# Designing a minibinder for the ribonuclease P protein component

The target is the ribonuclease P protein component from Actinomycetota.

Target sequence: MSRADGEGPREKRGRITRSRDFDAVYRRGRSAANRHMVVYAFPREREGDTDARLGLSVSKKVGGAVQRNRVKRVLREQFAGLDNRVPAGQDVVVIARRGLAEYADEQGSAAVGARLGELLERLFEAGGATP

Starting binder: ELPEDSPEFEVLAAYIKYLMKEMEKENGIVKVTLEEVAEGFSPKNQKIIRKNAKKLEKAVKEMDFEIYYFQ

In silico complex, binder last:
Amino acid sequence: MSRADGEGPREKRGRITRSRDFDAVYRRGRSAANRHMVVYAFPREREGDTDARLGLSVSKKVGGAVQRNRVKRVLREQFAGLDNRVPAGQDVVVIARRGLAEYADEQGSAAVGARLGELLERLFEAGGATP
Amino acid sequence: ELPEDSPEFEVLAAYIKYLMKEMEKENGIVKVTLEEVAEGFSPKNQKIIRKNAKKLEKAVKEMDFEIYYFQ
């Protein structure tokens, strides 16, 4: 029963003392990319379980609403088999690039999943953050 | 100012949207503003956000962004 009320010291206030460092999010050790998508590791604001969370950003450059919804569905479905690669305390955000909808149509959902998995490996190589 | 099609703008907008979603979920249905998100950033990044506020507000509002939770 190690942590029912496991709030640590509350010396900091959430709105002003929490560190939201965009430079850390944007630096190379927190991203991986190919021609189809960019993947970022965003530090999770709340301490919680090891549940993986996936943010998907699919701009209008990818296509119309139907195409964007299809890309989101494919990425969501493929990520479900890859979520164990995400270290605790990290959320994955995928930003789809122009051309991804066409790639999915031509090469299939599994190919998209392979490309996503390759990026997750680069981002979290050796089971954790890489230097 | 950041160009709207730059990678830096894109990830900043996505990160802001992500933070808004997380803060709204933590606080229930309370709508989180760009200013409220910015308060947690360093002074340098608060300046960047202010310089690009109109573009960021538009991008965040129009962004097709969803968070999915897995068990």

All structures and binding changes here come from a model's predictions for each variant, not from measurements.

## Helix 1 and its surroundings

What happens with the binder swaps E10->Y, L19->D, D64->T and Q71->K? E10 forms a salt bridge with target R97, and D64 with target R68 and K72. L19 and Q71 only graze the target.

Result: Computed binding goes down sharply, so the starting design remains the incumbent. D19 pairs with target R18 and T64 hydrogen-bonds to target K72, probably too little to replace the lost salt bridges.

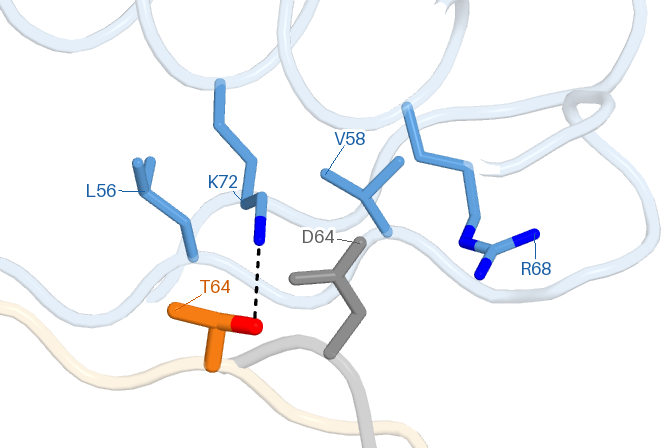
D64->T near target R68 and K72, with the old side chain gray, the new one orange and target residues blue. These views use one predicted model apiece and draw its polar contacts as dashes; the text counts only contacts that most of the models share.

How does a candidate with V11->F, Y15->W, E22->Q and G40->Y fare? V11 and Y15 lie against target F22 and F42, E22 pairs with target R53, and G40 bonds to the backbone of target R20.

Result: The predicted effect is negative. Neither F11 nor W15 holds target F42, and the salt bridge and backbone bond disappear. Any of these losses could contribute.

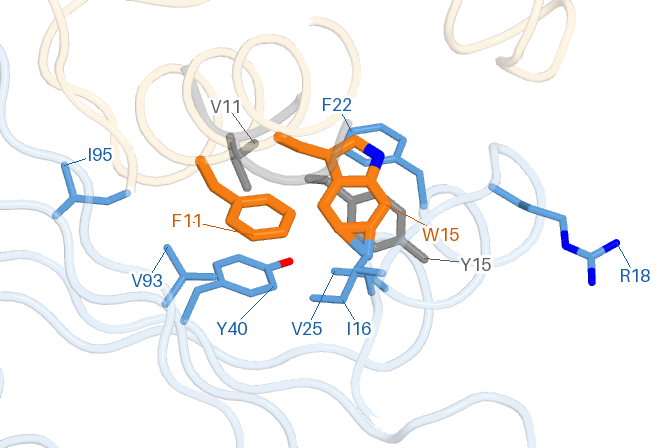
V11->F and Y15->W beside target F22, V25 and Y40.

What about Y18->L, E39->D and G40->N? Y18 rests on target F42 and hydrogen-bonds to target D91, G40 bonds to target R20, and E39 has no lasting partner.

Result: This set is predicted to be very harmful. The model cannot place the binder reliably, leaving no contacts to explain why.

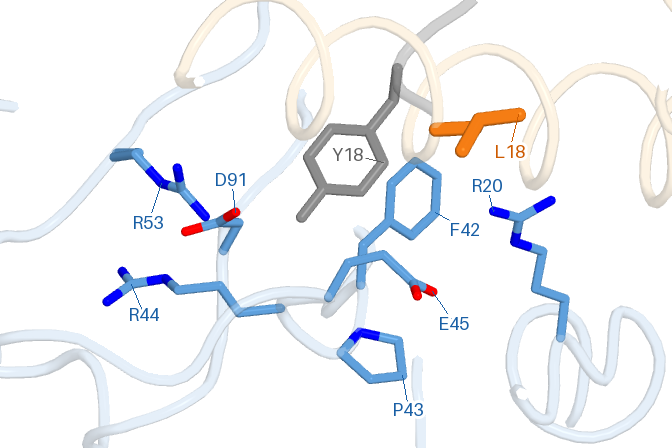
Y18->L overlaid on the incumbent's pose, near target F42, R53 and D91.

Does Y18->F, with E35->K and G40->K, change binding? The swaps remove Y18's hydroxyl near target D91, reverse the charge of the unengaged E35, and add a side chain beside target R20.

Result: Computed binding drops steeply. The binder shifts, and none of the new residues finds a stable partner. The bonds to target D91 and R20 may have helped position it.

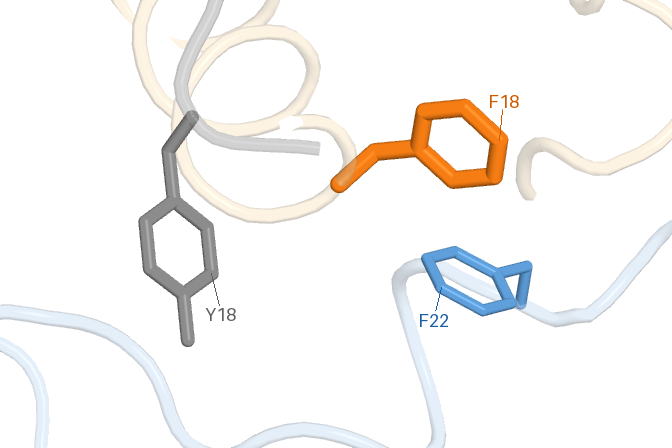
Y18->F and target F22, with the old binder overlaid on the new pose.

## Helix 2, its loop and the aromatic patch

What follows from E10->I, E22->A and F41->D? The glutamates pair with target R97 and R53, while F41, in the loop after helix 2, leans on target R20 and F22.

Result: The predicted effect is strongly negative. All three positions disengage as the binder moves. Aspartate is probably a poor partner for an aromatic ring, though the lost salt bridges could matter as much.

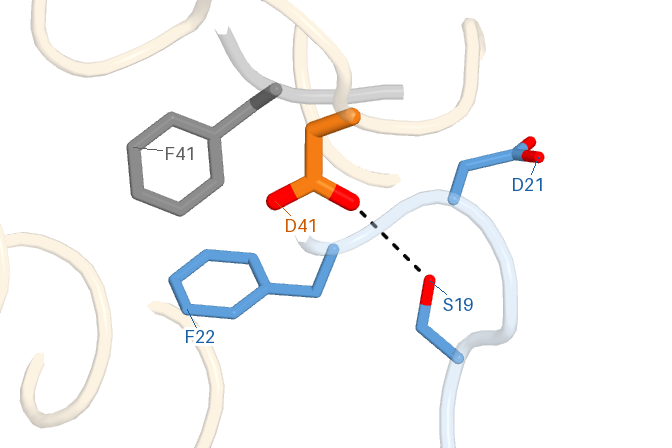
F41->D near target S19, D21 and F22, with the old binder overlaid on the new pose.

How do P7->L, G40->W and Y68->E play out? P7 brushes target Y26 and Y40, G40 bonds to target R20, and Y68, on the binder's strand, covers target L56 and R76.

Result: Computed binding goes far down. The binder docks differently, with W40 against target R27. E68 keeps its backbone bond to target L54 but leaves L56, so both added bulk and lost packing are plausible causes.

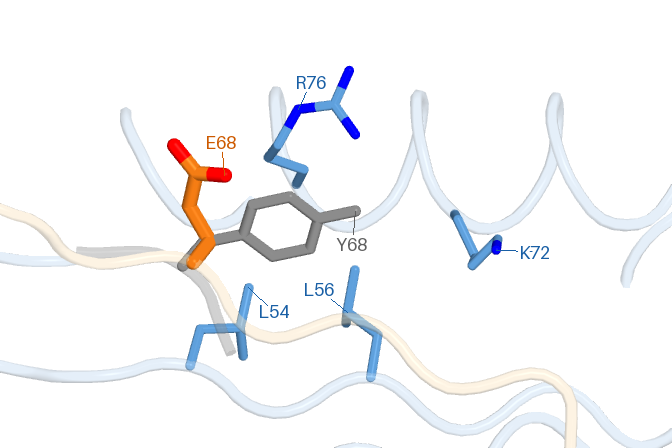
Y68->E beside target L54, L56 and R76.

What if the candidate carries Y15->D, Y18->V, D64->A and Q71->R? Both tyrosines touch target F42, D64 pairs with target R68 and K72, and Q71 skims target D51.

Result: These swaps are predicted to be highly harmful. In a shifted pose D15 hydrogen-bonds to target Y40, but V18, A64 and R71 make only glancing contact. Removing two rings and the strand's aspartate likely weakens two regions at once.

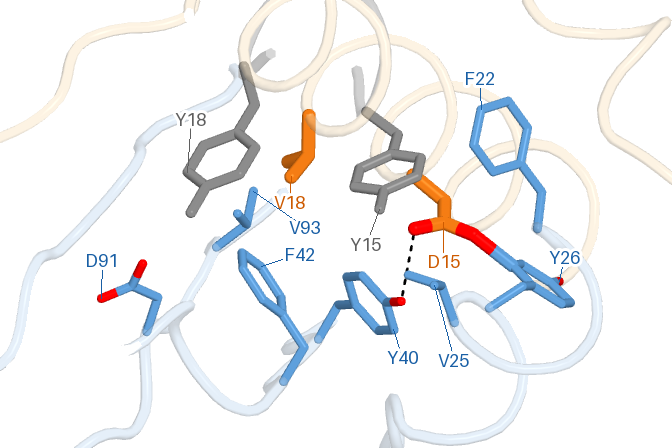
Y15->D and Y18->V among target F22, Y40, F42 and D91.

## The strand and the target's basic residues

Where do P7->W, A14->M and E66->F lead? P7 and A14 hardly reach the target, whereas E66 bonds to the backbone of target L56 and pairs with K72.

Result: Computed binding goes down. W7 reaches target S31 and V38, and M14 reaches target V93 and I95, but the binder shifts. F66 keeps the backbone bond without the salt bridge, and the extra packing apparently fails to compensate.

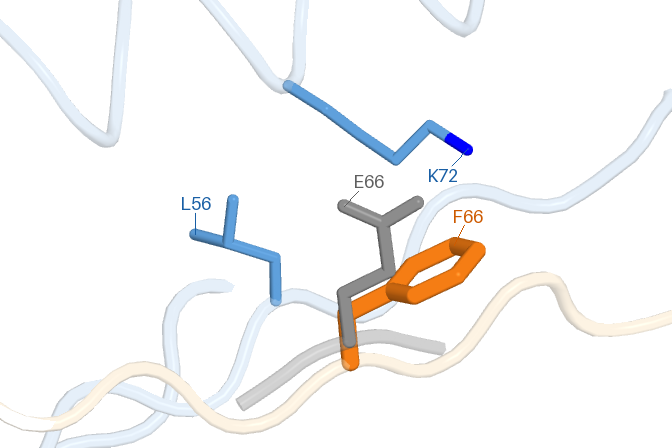
E66->F next to target L56 and K72.

What is the effect of E26->L, D64->M and Y69->E? E26 touches target R46, D64 pairs with target R68 and K72, and Y69 lies along target R53.

Result: The prediction is strongly negative, and no dependable pose emerges. Losing the charge at binder position 64 is a possible cause, but there are no contacts to confirm it.

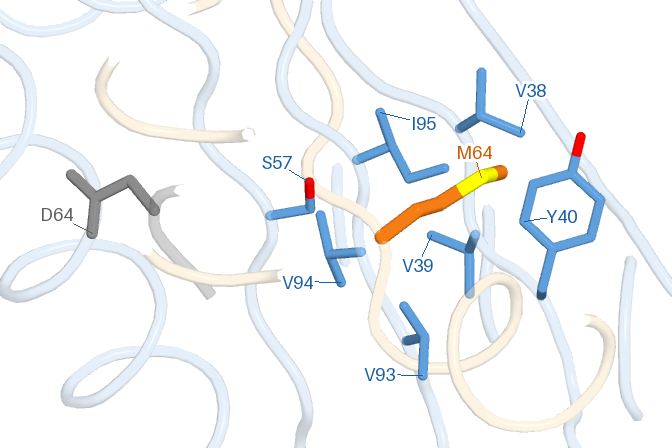
D64->M overlaid on the incumbent's pose, with target Y40, S57 and I95.

## The face of helix 1

How does binding respond to Y18->F, G40->H, K47->E and Y69->S? Y18 bonds to target D91 and G40 to target R20. Y69 touches target R53, and K47 has no regular partner.

Result: The combination is predicted to be harmful. The binder slides, F18 and H40 meet target F22, and S69 scarcely reaches target R53. The original contacts may have held a better alignment.

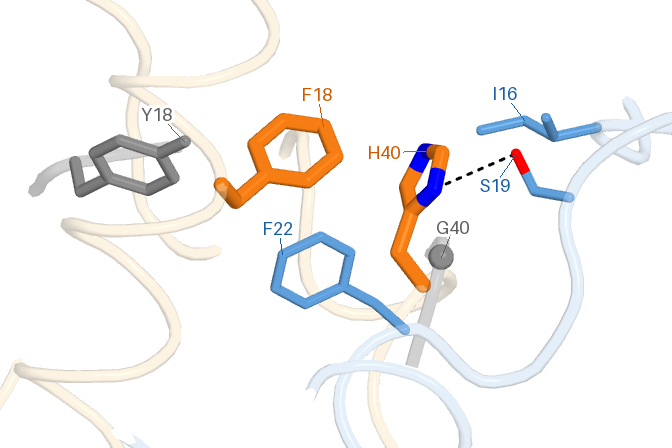
Y18->F and G40->H near target I16 and F22, with the old binder overlaid on the new pose.

What do three tyrosines do, through E10->Y, V11->Y and E22->Y? The glutamates pair with target R97 and R53, and V11 sits among target F22, Y26, Y40 and F42.

Result: Computed binding falls. Y11 hydrogen-bonds to the backbone of target Y26 and binder Y22 rests on target R53, but both salt bridges go. The larger side chains may displace the helix.

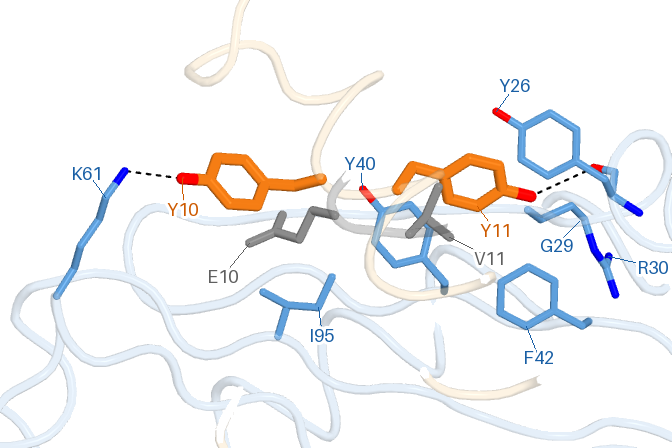
V11->Y and E10->Y near target Y26, Y40 and I95.

What comes of L12->W, Y18->I and M23->D? L12 touches target F22, Y18 engages target F42 and D91, and M23 grazes target R20.

Result: The predicted effect is negative. W12 still meets target F22, and binder D23 has no stable partner. I18 packs against target F42 and V93 but cannot hydrogen-bond to D91, which may explain part of the decline.

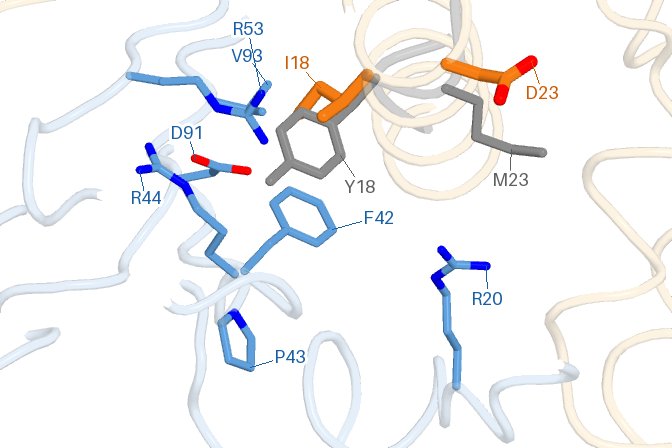
Y18->I and M23->D with target R20, F42 and D91.

How does the set V11->Y, M23->R and D64->K compare? V11 occupies the target's aromatic patch, M23 is close to target R20, and D64 pairs with target R68 and K72.

Result: Computed binding goes down markedly. Y11 bonds to target Y26 and Y40, and R23 meets target F22. K64 retains the backbone bond to target V58 without the salt bridges, and its positive charge probably suits this basic site poorly.

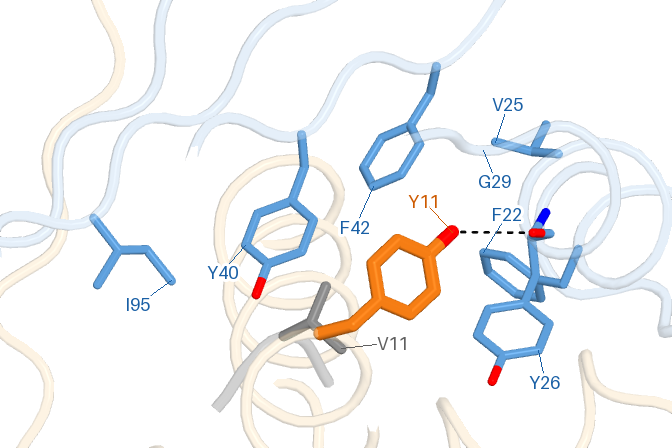
V11->Y among target Y26, Y40 and F42.

## Helix ends, loops and the strand

What happens with V11->L, N27->L, F41->L and Q71->N? V11 sits in the aromatic patch and F41 against target R20 and F22. N27 has no steady partner, and Q71 skims target D51.

Result: Computed binding goes up sharply, and this candidate becomes the incumbent. In a shifted pose, L11 touches target Y40, L27 reaches target R13 and I16, and L41 meets target F22 and D23. N71 makes little contact. New nonpolar packing at the end of helix 1 may help, but no swap is tested alone.

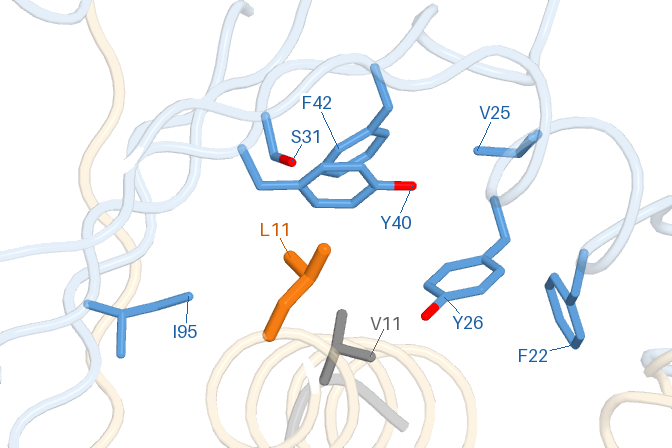
V11->L near target F22, Y26 and Y40.

What do D5->A, L19->F, V30->I and Y68->F do to this incumbent? D5 pairs with target K61, L19 touches target F22, Y68 covers target L56 and R76, and V30 is unengaged.

Result: They are predicted to be harmful. F68 keeps the tyrosine's contacts, F19 adds target I16, and I30 bonds to target R13. However, target K61 loses its salt bridges to binder positions 5 and 10, perhaps outweighing those gains.

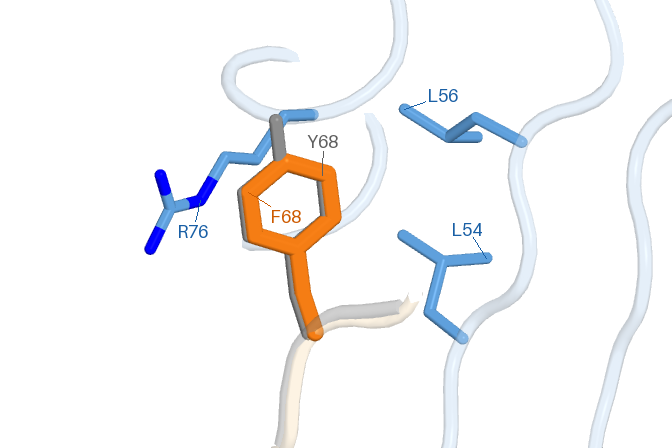
Y68->F against target L54, L56 and R76.

How do E4->D, F65->K and F70->I fare? E4 bonds to target K61, F65 lies over target G55, S57 and V93, and F70 nestles among target L54, F79 and V86.

Result: The predicted effect is heavily negative. K65 disengages, while D4 and I70 only brush the target. The two rings likely anchor the strand by covering nonpolar surface.

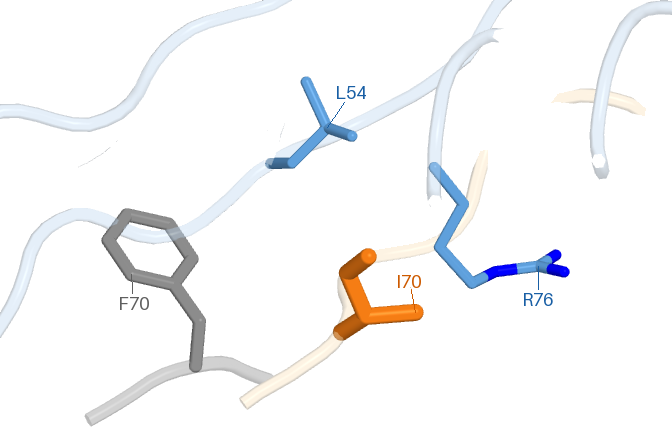
F70->I near target L54 and R76, with the old binder overlaid on the new pose.

What about A14->V, E39->N and M63->Q? A14 sits against target I95, while E39 lightly touches target T17 and M63 skims target S57 to S59.

Result: Computed binding falls a long way. V14 contacts target V93 and I95, but the binder shifts and its N-terminal region loses contacts with target R97 and K61. Valine's branch may crowd a space suited to alanine, though the other swaps could contribute.

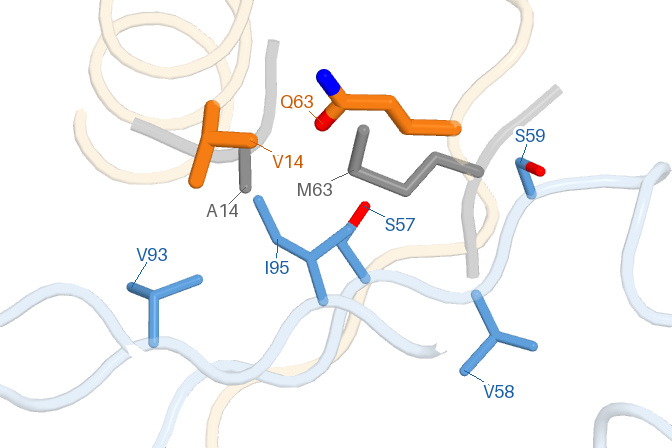
A14->V and M63->Q with target S57, V93 and I95.

What follows from E10->L with the reversions L11->V and N71->Q? E10 pairs with target K61 and R97, L11 touches target Y40, and N71 grazes target D83.

Result: The swaps are predicted to be helpful, and the candidate takes over as incumbent. L10 rests on target I95, V11 keeps target Y40, and Q71 hydrogen-bonds to the backbone of target D83 and V86. Binder E4 now pairs with target K61. Nonpolar packing and glutamine's longer reach may both contribute.

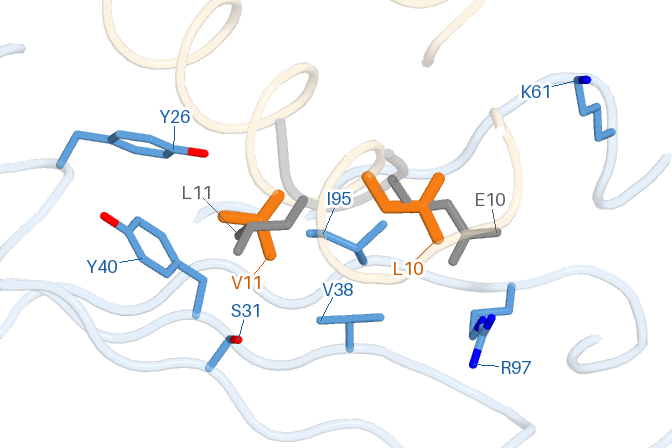
L11->V and E10->L near target Y40, I95 and R97.

How does binding respond to E26->L, L41->Q, D64->L and E66->D? E26 pairs with target R18 and R46, and L41 touches target S19, F22 and D23. D64 and E66 share target K72, with D64 also reaching R68.

Result: The predicted effect is strongly negative, so the incumbent stays. The binder's placement is too uncertain to read contacts, although lost charge pairing is a plausible cause.

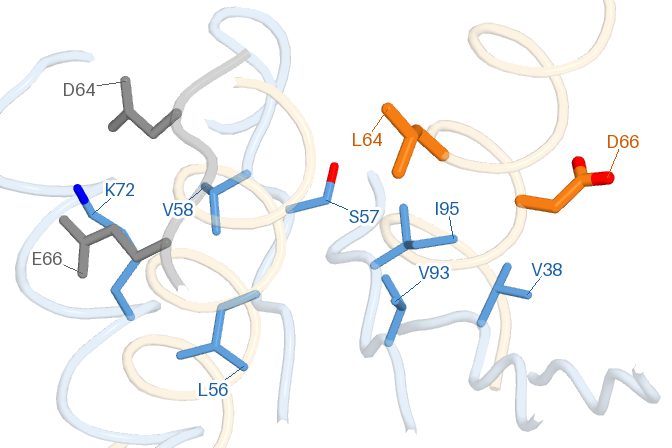
D64->L and E66->D overlaid on the incumbent's pose, near target L56, V58 and K72.

## The whole interface

The best design carries E10->L, N27->L and F41->L, and its computed binding is far above that of the start.

Final binder: ELPEDSPEFLVLAAYIKYLMKEMEKELGIVKVTLEEVAEGLSPKNQKIIRKNAKKLEKAVKEMDFEIYYFQ

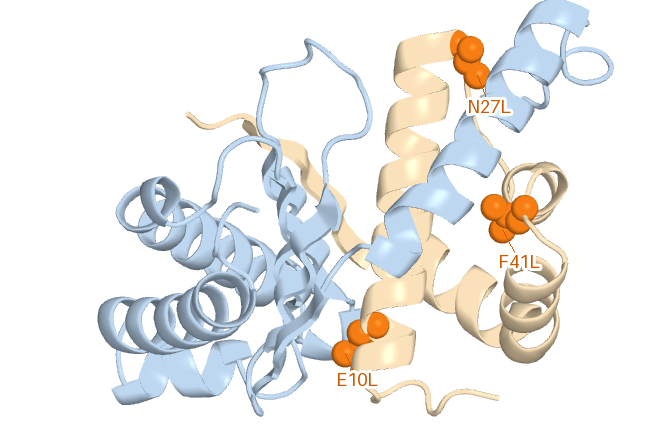
The final complex, with the target pale blue, the binder pale orange and side chains that differ from the start as orange spheres.

The predictions favor a binder strand that pairs with the target's backbone from A52 to V58. Acidic D64 and E66 face the target's basic R68 and K72, while aromatic binder residues at 65, 68, 69 and 70 cover the adjoining surface.

On binder helix 1, they favor leucine at 10 and alanine at 14 against target I95, a compact aliphatic residue at 11, and Y15 on the aromatic patch. Y18 supplies a hydrogen bond to target D91, and E22 and E26 meet target arginines. Leucines at binder positions 27 and 41 extend the packing along target residues 14 to 23.

The predictions disfavor replacing binder Y18, G40 or D64, putting a ring at 11, making 41 polar, or removing the rings at 65 and 70. Because every swap comes with others, these are patterns across candidates rather than isolated effects.